# Nanobody swaps against a Sinomicrobium copper chaperone

Target, a copper chaperone from Sinomicrobium: MKKEIPAIVEIFRTDITDPVRADICALVLSRHFPHAGIDFDLEDTDHILRIEDSDIDPEGIISVLKSMGITGDLL

Starting nanobody, numbered sequentially along the chain: QVQLQESGGGLVQAGGSLRLSCAASGSDAKLDFITWYRQAPGKQREWVATMVVGNLTFYASSVEGRFTLSRDNAKNTVYLQMNSLKPEDTAVYYCNLFYDSKDYWGQGTQVTVSS

This is the structural model for those sequences.
């Protein structure tokens, strides 16, 4: 079924500084949230994780990050 | 503080196998995000494989199908089983743990594959 509603964007601060770790984290997040757009901006001092989806569960995202030993805060 | 120790490297002929170990010590160390890298002389460090919690594993295309990650929670150790080794696999192999917002690295273990 096609998505016909606007995407929601949520921004998280993380402690990820390494591009390889960011790529792996994106793969794990994609497994849990298969329709989400996932982008990192590691040049930002907050090491930004951007999630775009029609429906976002910020607590679910933080829980997945925590399971990988990654700290994440909704901005 | 977490400490990592790699072991299991050595000299092996092409087509052979080795199993590397990455053992973690520390009172509350969790092996939630373990990555193997390798570095050959004069080359940049190369990602090899990653294991995250729940035994999810990811492999570089150059090693997929030949290398396998596993873990022993009782020993707090992650293993990299390397089969069908090739001369291009020759490198120092490093284990990295990401834990409590910090990177921990072992000192590396040499793998040499002769033809």

Every structure and outcome here is computed by a structure prediction model, and no binding has been measured.

## Candidate 1: G54E

With G54E in CDR2, the candidate scores below the starting design, which remains the incumbent. Binder G54 has no steady contact with the target, and with glutamate there the model cannot place the nanobody confidently. The contacts offer no explanation.

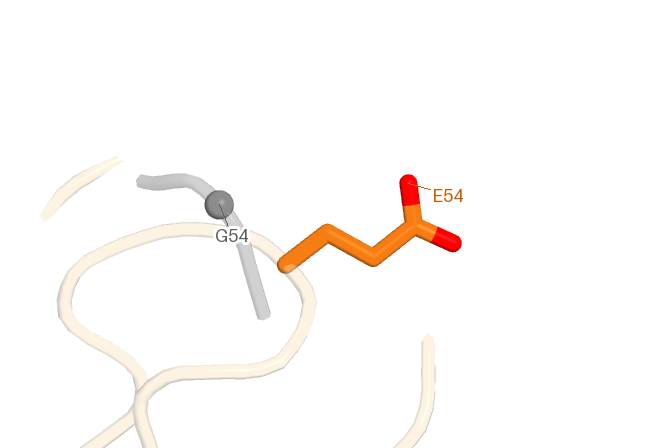
G54E laid onto the earlier pose, with the old side chain gray, the new one orange and blue reserved for target residues, none of which is close enough to draw. Here and below, any dashes link polar atoms that lie close in one sampled model; the text follows the consensus of the predictions, so the two can differ.

## Candidate 2: F58L

The CDR2 swap F58L is predicted to bind more weakly and is dropped. Binder F58 lies across I24, L27 and V28, a hydrophobic patch on a target helix. With leucine, no reliable pose emerges. Leucine is also hydrophobic, so the patch probably needs the larger, flatter surface of the ring.

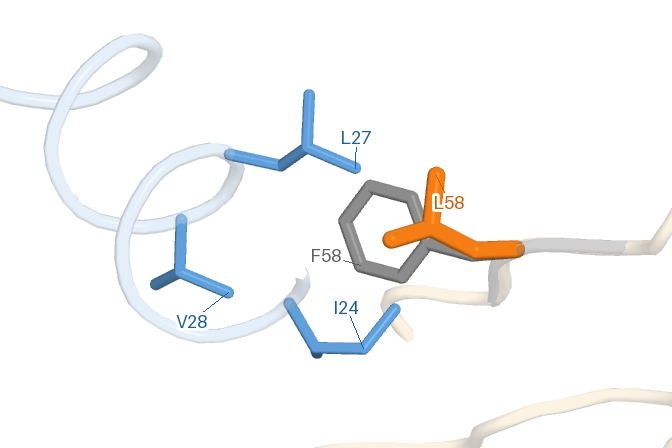
F58L overlaid on the earlier pose, with target I24, L27 and V28.

## Candidate 3: F98V

F98V, in CDR3, underperforms in silico, and the incumbent stands. Binder F98 rests against target D15, R21, G69 and I70, spanning loop and helix residues. The valine version has an uncertain placement, plausibly because a short, branched side chain cannot fill the same space.

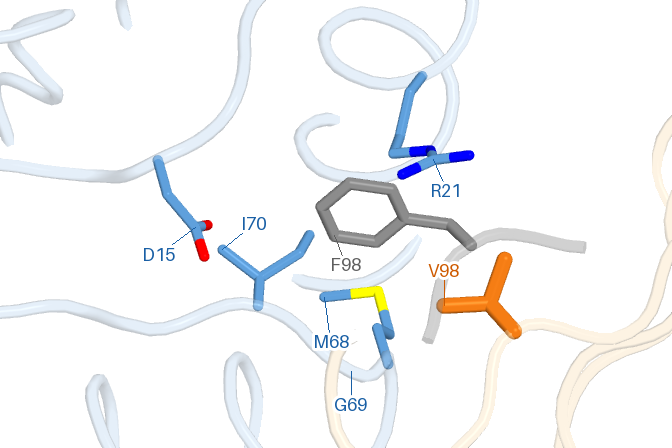
F98V with target D15, R21, M68, G69 and I70.

## Candidate 4: F58S

F58S gives a poorer predicted binder and is set aside. The model again finds no convincing arrangement once the binder's ring is taken off target I24, L27 and V28. Serine is small and polar, and together with the leucine result this suggests that the patch needs broad nonpolar cover.

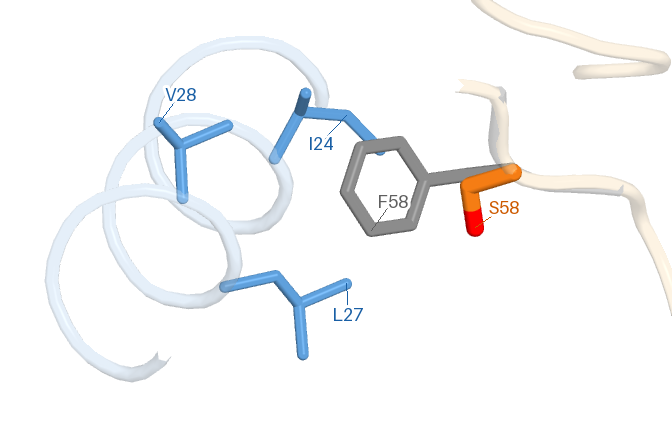
F58S placed on the earlier pose, beside target I24, L27 and V28.

## Candidate 5: D32L and N55G

Pairing D32L in CDR1 with N55G in CDR2 comes out ahead in the prediction, making this the incumbent. Binder D32 touches target M68, while L32 keeps that contact and adds G69. A leucine should suit a methionine neighbour better than a carboxylate, which is costly to shield from water. Binder position 55 has no steady target contact in either form, though glycine could change how the loop bends. Neither swap is tested alone, so the credit stays shared.

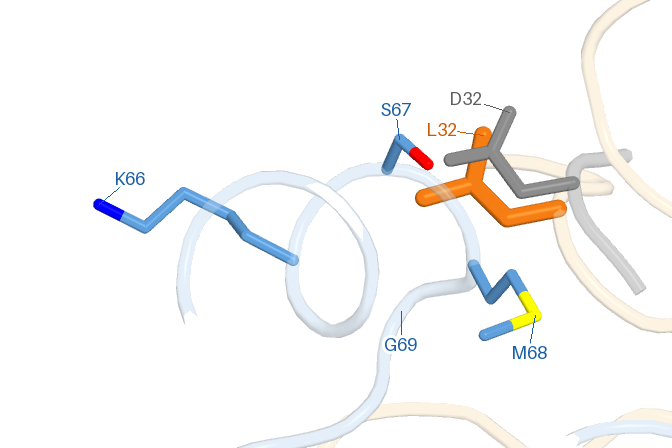
D32L with target K66, S67, M68 and G69.

## Candidate 6: I34V

I34V in CDR1 scores level with the incumbent and is not kept. Neither side chain engages the target steadily. Elsewhere, binder V52 picks up target M68 and binder L56 picks up target V28, but these additions bring no net predicted gain.

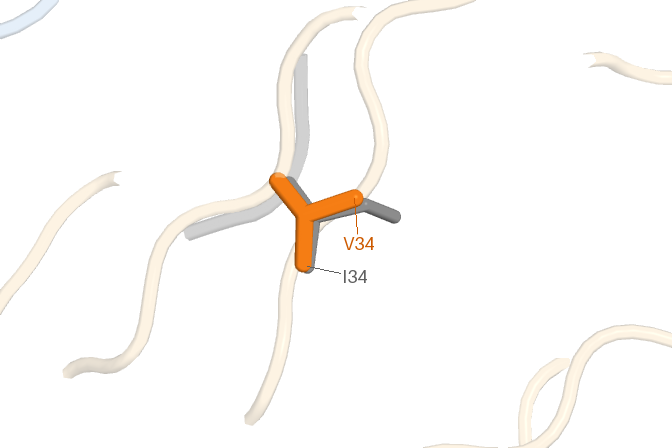
I34V, with no target residue near enough to draw.

## Candidate 7: G54E

G54E, now on top of D32L and N55G, is predicted to bind more tightly and joins the incumbent. Where glycine has no lasting contact, binder E54 forms a hydrogen bond to target H32, a natural partner for a carboxylate. The same swap loses ground in the starting design, so its effect depends on the background. The adjacent G55 may let the loop orient the glutamate, or L32 may steady the pose, but these possibilities are not separated.

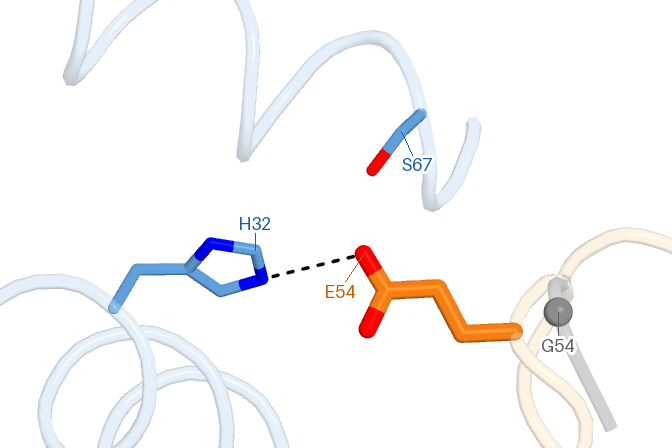
G54E with target H32 and S67.

## Candidate 8: F33M and E54H

Together, F33M in CDR1 and E54H in CDR2 score far below the incumbent, and both are discarded. Binder F33 contacts target R21, I24, M68 and I70, whereas methionine holds only R21 and M68, letting go of the two isoleucines. Binder H54 loses the hydrogen bond to target H32 and finds no steady replacement. Thinner hydrophobic packing and the missing polar link could each contribute to the drop.

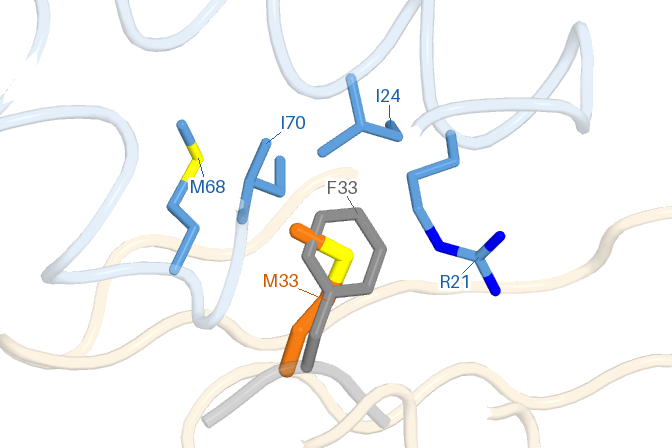
F33M with target R21, I24, M68 and I70.

## Candidate 9: F98L and D103S

The CDR3 pair F98L and D103S is a much poorer predicted binder and goes no further. In the incumbent, binder F98 sits against target D15, R21 and I70, and binder D103 forms a salt bridge with R21. The candidate cannot be positioned with confidence. It removes both a ring and a negative charge from around the same arginine, a likely cause, although the share of each swap is unknown.

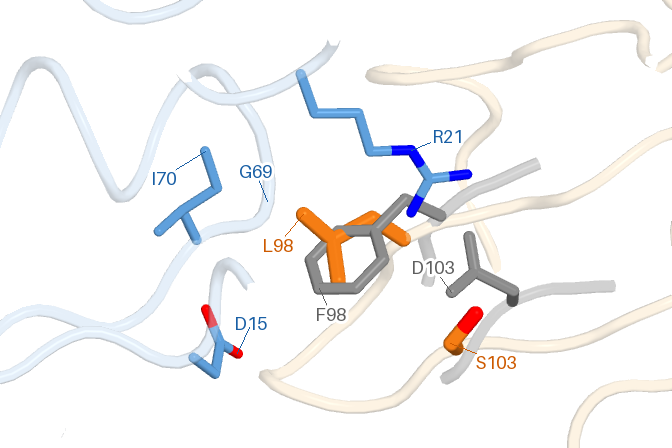
F98L and D103S with target D15, R21, G69 and I70.

## Candidate 10: V52L

Making V52L in CDR2 leaves the candidate behind in the prediction, so valine stays. Binder V52 touches target M68, and leucine reaches I24 as well, but neighbouring binder V53 loses its contact with target S67. The longer side chain may push the loop out of its preferred position. An added hydrophobic contact does not guarantee a better overall fit.

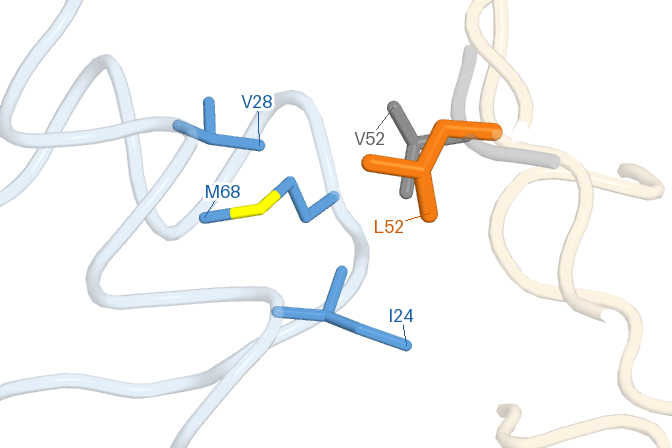
V52L with target I24, V28 and M68.

## Candidate 11: S101T

S101T in CDR3 is predicted to bind far more weakly and is rejected. Binder S101 both touches target D15 and hydrogen-bonds to it. Threonine stays in contact but loses the bond. Since both residues carry a hydroxyl, the likely issue is geometry: the extra methyl group may keep threonine from pointing it toward the aspartate.

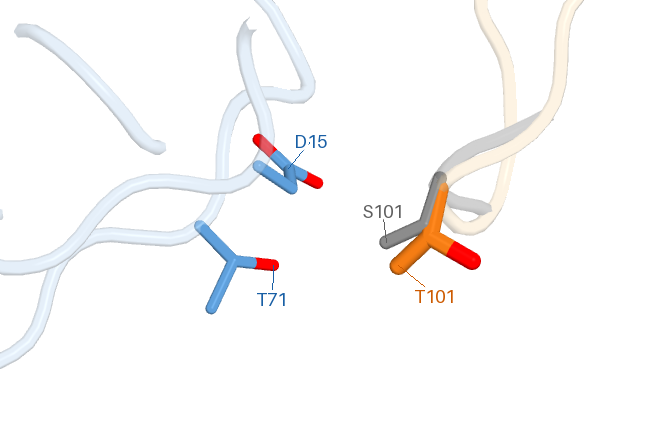
S101T with target D15 and T71.

## Candidate 12: V53G

With V53G in CDR2, the candidate outperforms the incumbent in silico and replaces it. Binder V53 leans on target S67, which glycine only grazes, and binder F98 also loses its contact with target I70. The contacts thus do not account for the gain. One possibility is that glycine relieves crowding or backbone strain in the loop.

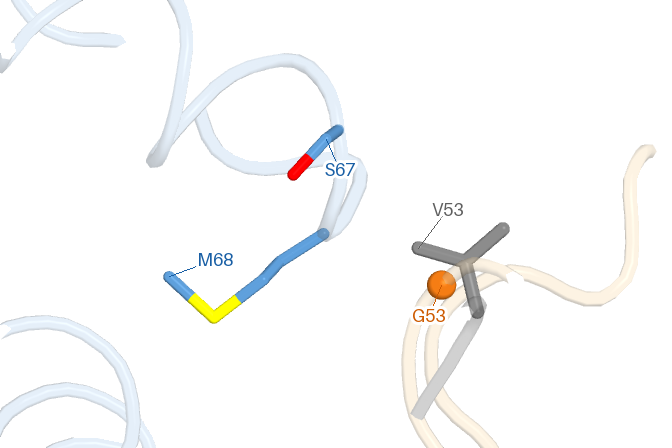
V53G with target S67 and M68.

## Candidate 13: S101T

Repeated on the G53 background, S101T scores below the incumbent, and serine is retained. Binder T101 once more touches target D15 without making the hydrogen bond. The penalty is smaller than before, but the same loss in two backgrounds supports the inference that this bond matters.

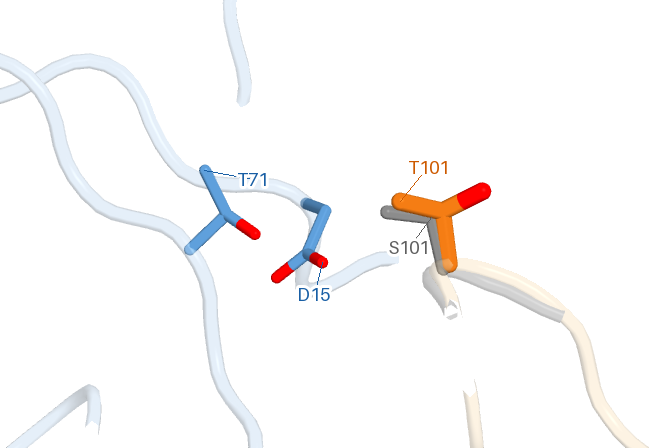
S101T on the G53 background, with target D15 and T71.

## Candidate 14: K102R

The prediction is essentially unchanged by K102R in CDR3, and the incumbent keeps its lysine. Although it lies between binder S101 and D103, this position has no consistent target contact with either side chain. The swap also preserves the positive charge, which fits the neutral result.

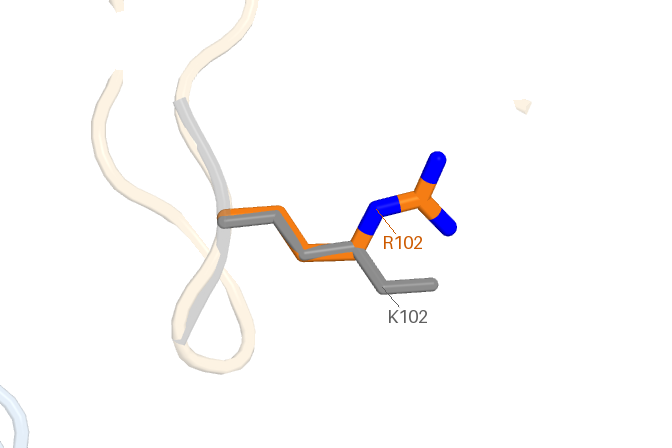
K102R, with no target residue within drawing distance.

## Candidate 15: D103K

Reversing a CDR3 charge with D103K yields a poorer predicted binder, which is not carried forward. Binder D103 pairs with target R21. Lysine touches target D18 and R21 and makes a salt bridge with D18, but it puts a positive charge close to the arginine. Elsewhere, binder N96 gains a hydrogen bond to R21, binder L56 gains target V28, and binder W47 loses target I24. The new contacts apparently do not make up for exchanging attraction to R21 for repulsion.

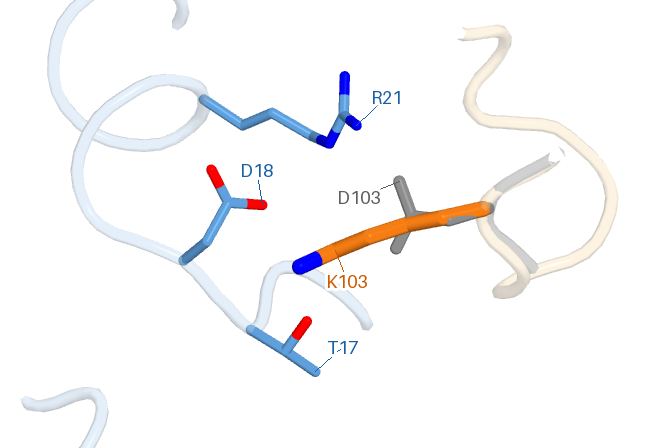
D103K with target T17, D18 and R21.

## Candidate 16: Y99V

Y99V in CDR3 comes out about even in the prediction, so the incumbent is unchanged. Neither tyrosine nor valine holds a contact with the target. Valine is tolerated here but not at neighbouring binder position 98, suggesting that a ring's value depends on whether it meets the target.

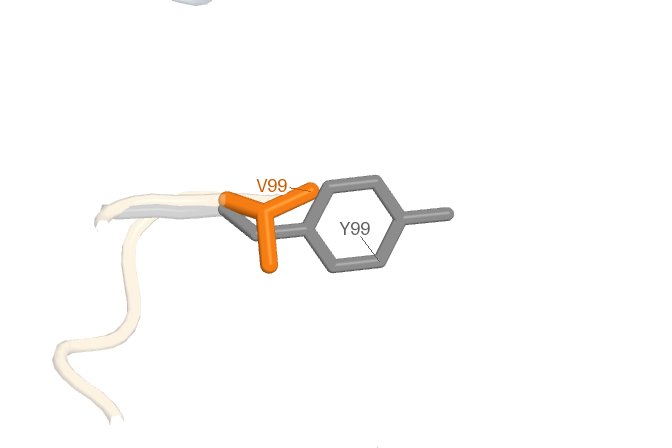
Y99V, with no target residue close enough to appear.

## Candidate 17: T50N and G53A

Combining T50N and G53A in CDR2 underperforms by a wide margin in silico, and neither swap is kept. Binder position 50 touches target I24 before and after, and position 53 still only brushes target S67. Binder V52 and L56 even gain target V28, and binder F98 regains target I70, so the contacts do not explain the loss. A polar amide may suit I24 less well than threonine's methyl group, or alanine may restrict the loop, but neither is isolated.

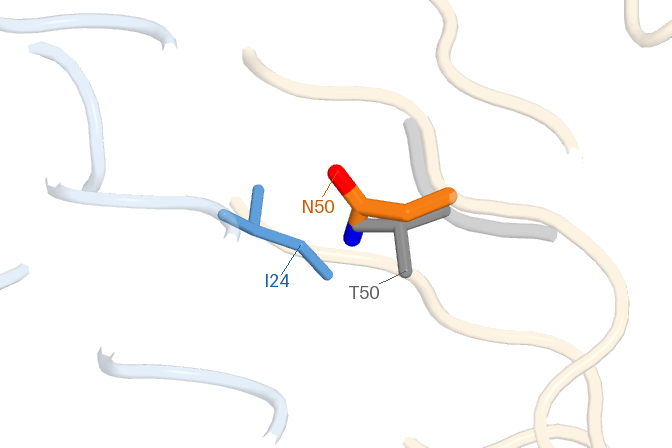
T50N with target I24.

## Final design

The best design is candidate 12, which carries D32L, V53G, G54E and N55G. It scores far above the start, and its modelled interface is confident.

Final sequence: QVQLQESGGGLVQAGGSLRLSCAASGSDAKLLFITWYRQAPGKQREWVATMVGEGLTFYASSVEGRFTLSRDNAKNTVYLQMNSLKPEDTAVYYCNLFYDSKDYWGQGTQVTVSS

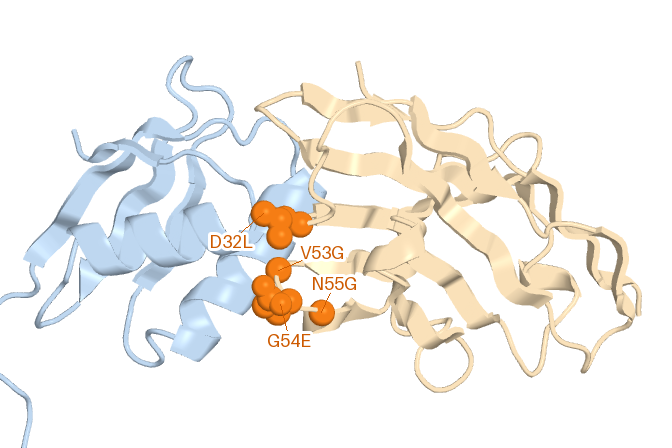
The whole final complex, with the target pale blue, the binder pale orange and the side chains that differ from the start as orange spheres.

## What the predictions favor against this target

The predictions favor aromatic cover over the target's hydrophobic helical surface. Binder F58 spans target I24, L27 and V28, and neither leucine nor serine stands in for it. Binder F33 links target R21, I24, M68 and I70, though its replacement is tested only in a pair. Around these rings, binder framework W47 meets target V20 and I24, binder T50 meets I24, binder L56 meets R31, and binder L32 lies on M68 and G69.

In CDR3, the favored arrangement is F98 against target D15 and R21, a serine at 101 to hydrogen-bond with D15, and an aspartate at 103 to pair with R21. Binder positions 34, 99 and 102 tolerate the swaps tried.

In CDR2, the favored run is G53, E54 and G55, perhaps for the loop shape it allows. Glutamate helps only once D32L and N55G are present, and its hydrogen bond to target H32 is not among the final design's steady contacts, so that bond is a less certain anchor.

The predictions argue against shrinking the interface rings, threonine at binder 101, leucine at binder 52, a positive charge facing target R21, and the T50N and G53A pair. They also caution against judging a swap by added contacts alone, since several candidates gain contacts and still score lower.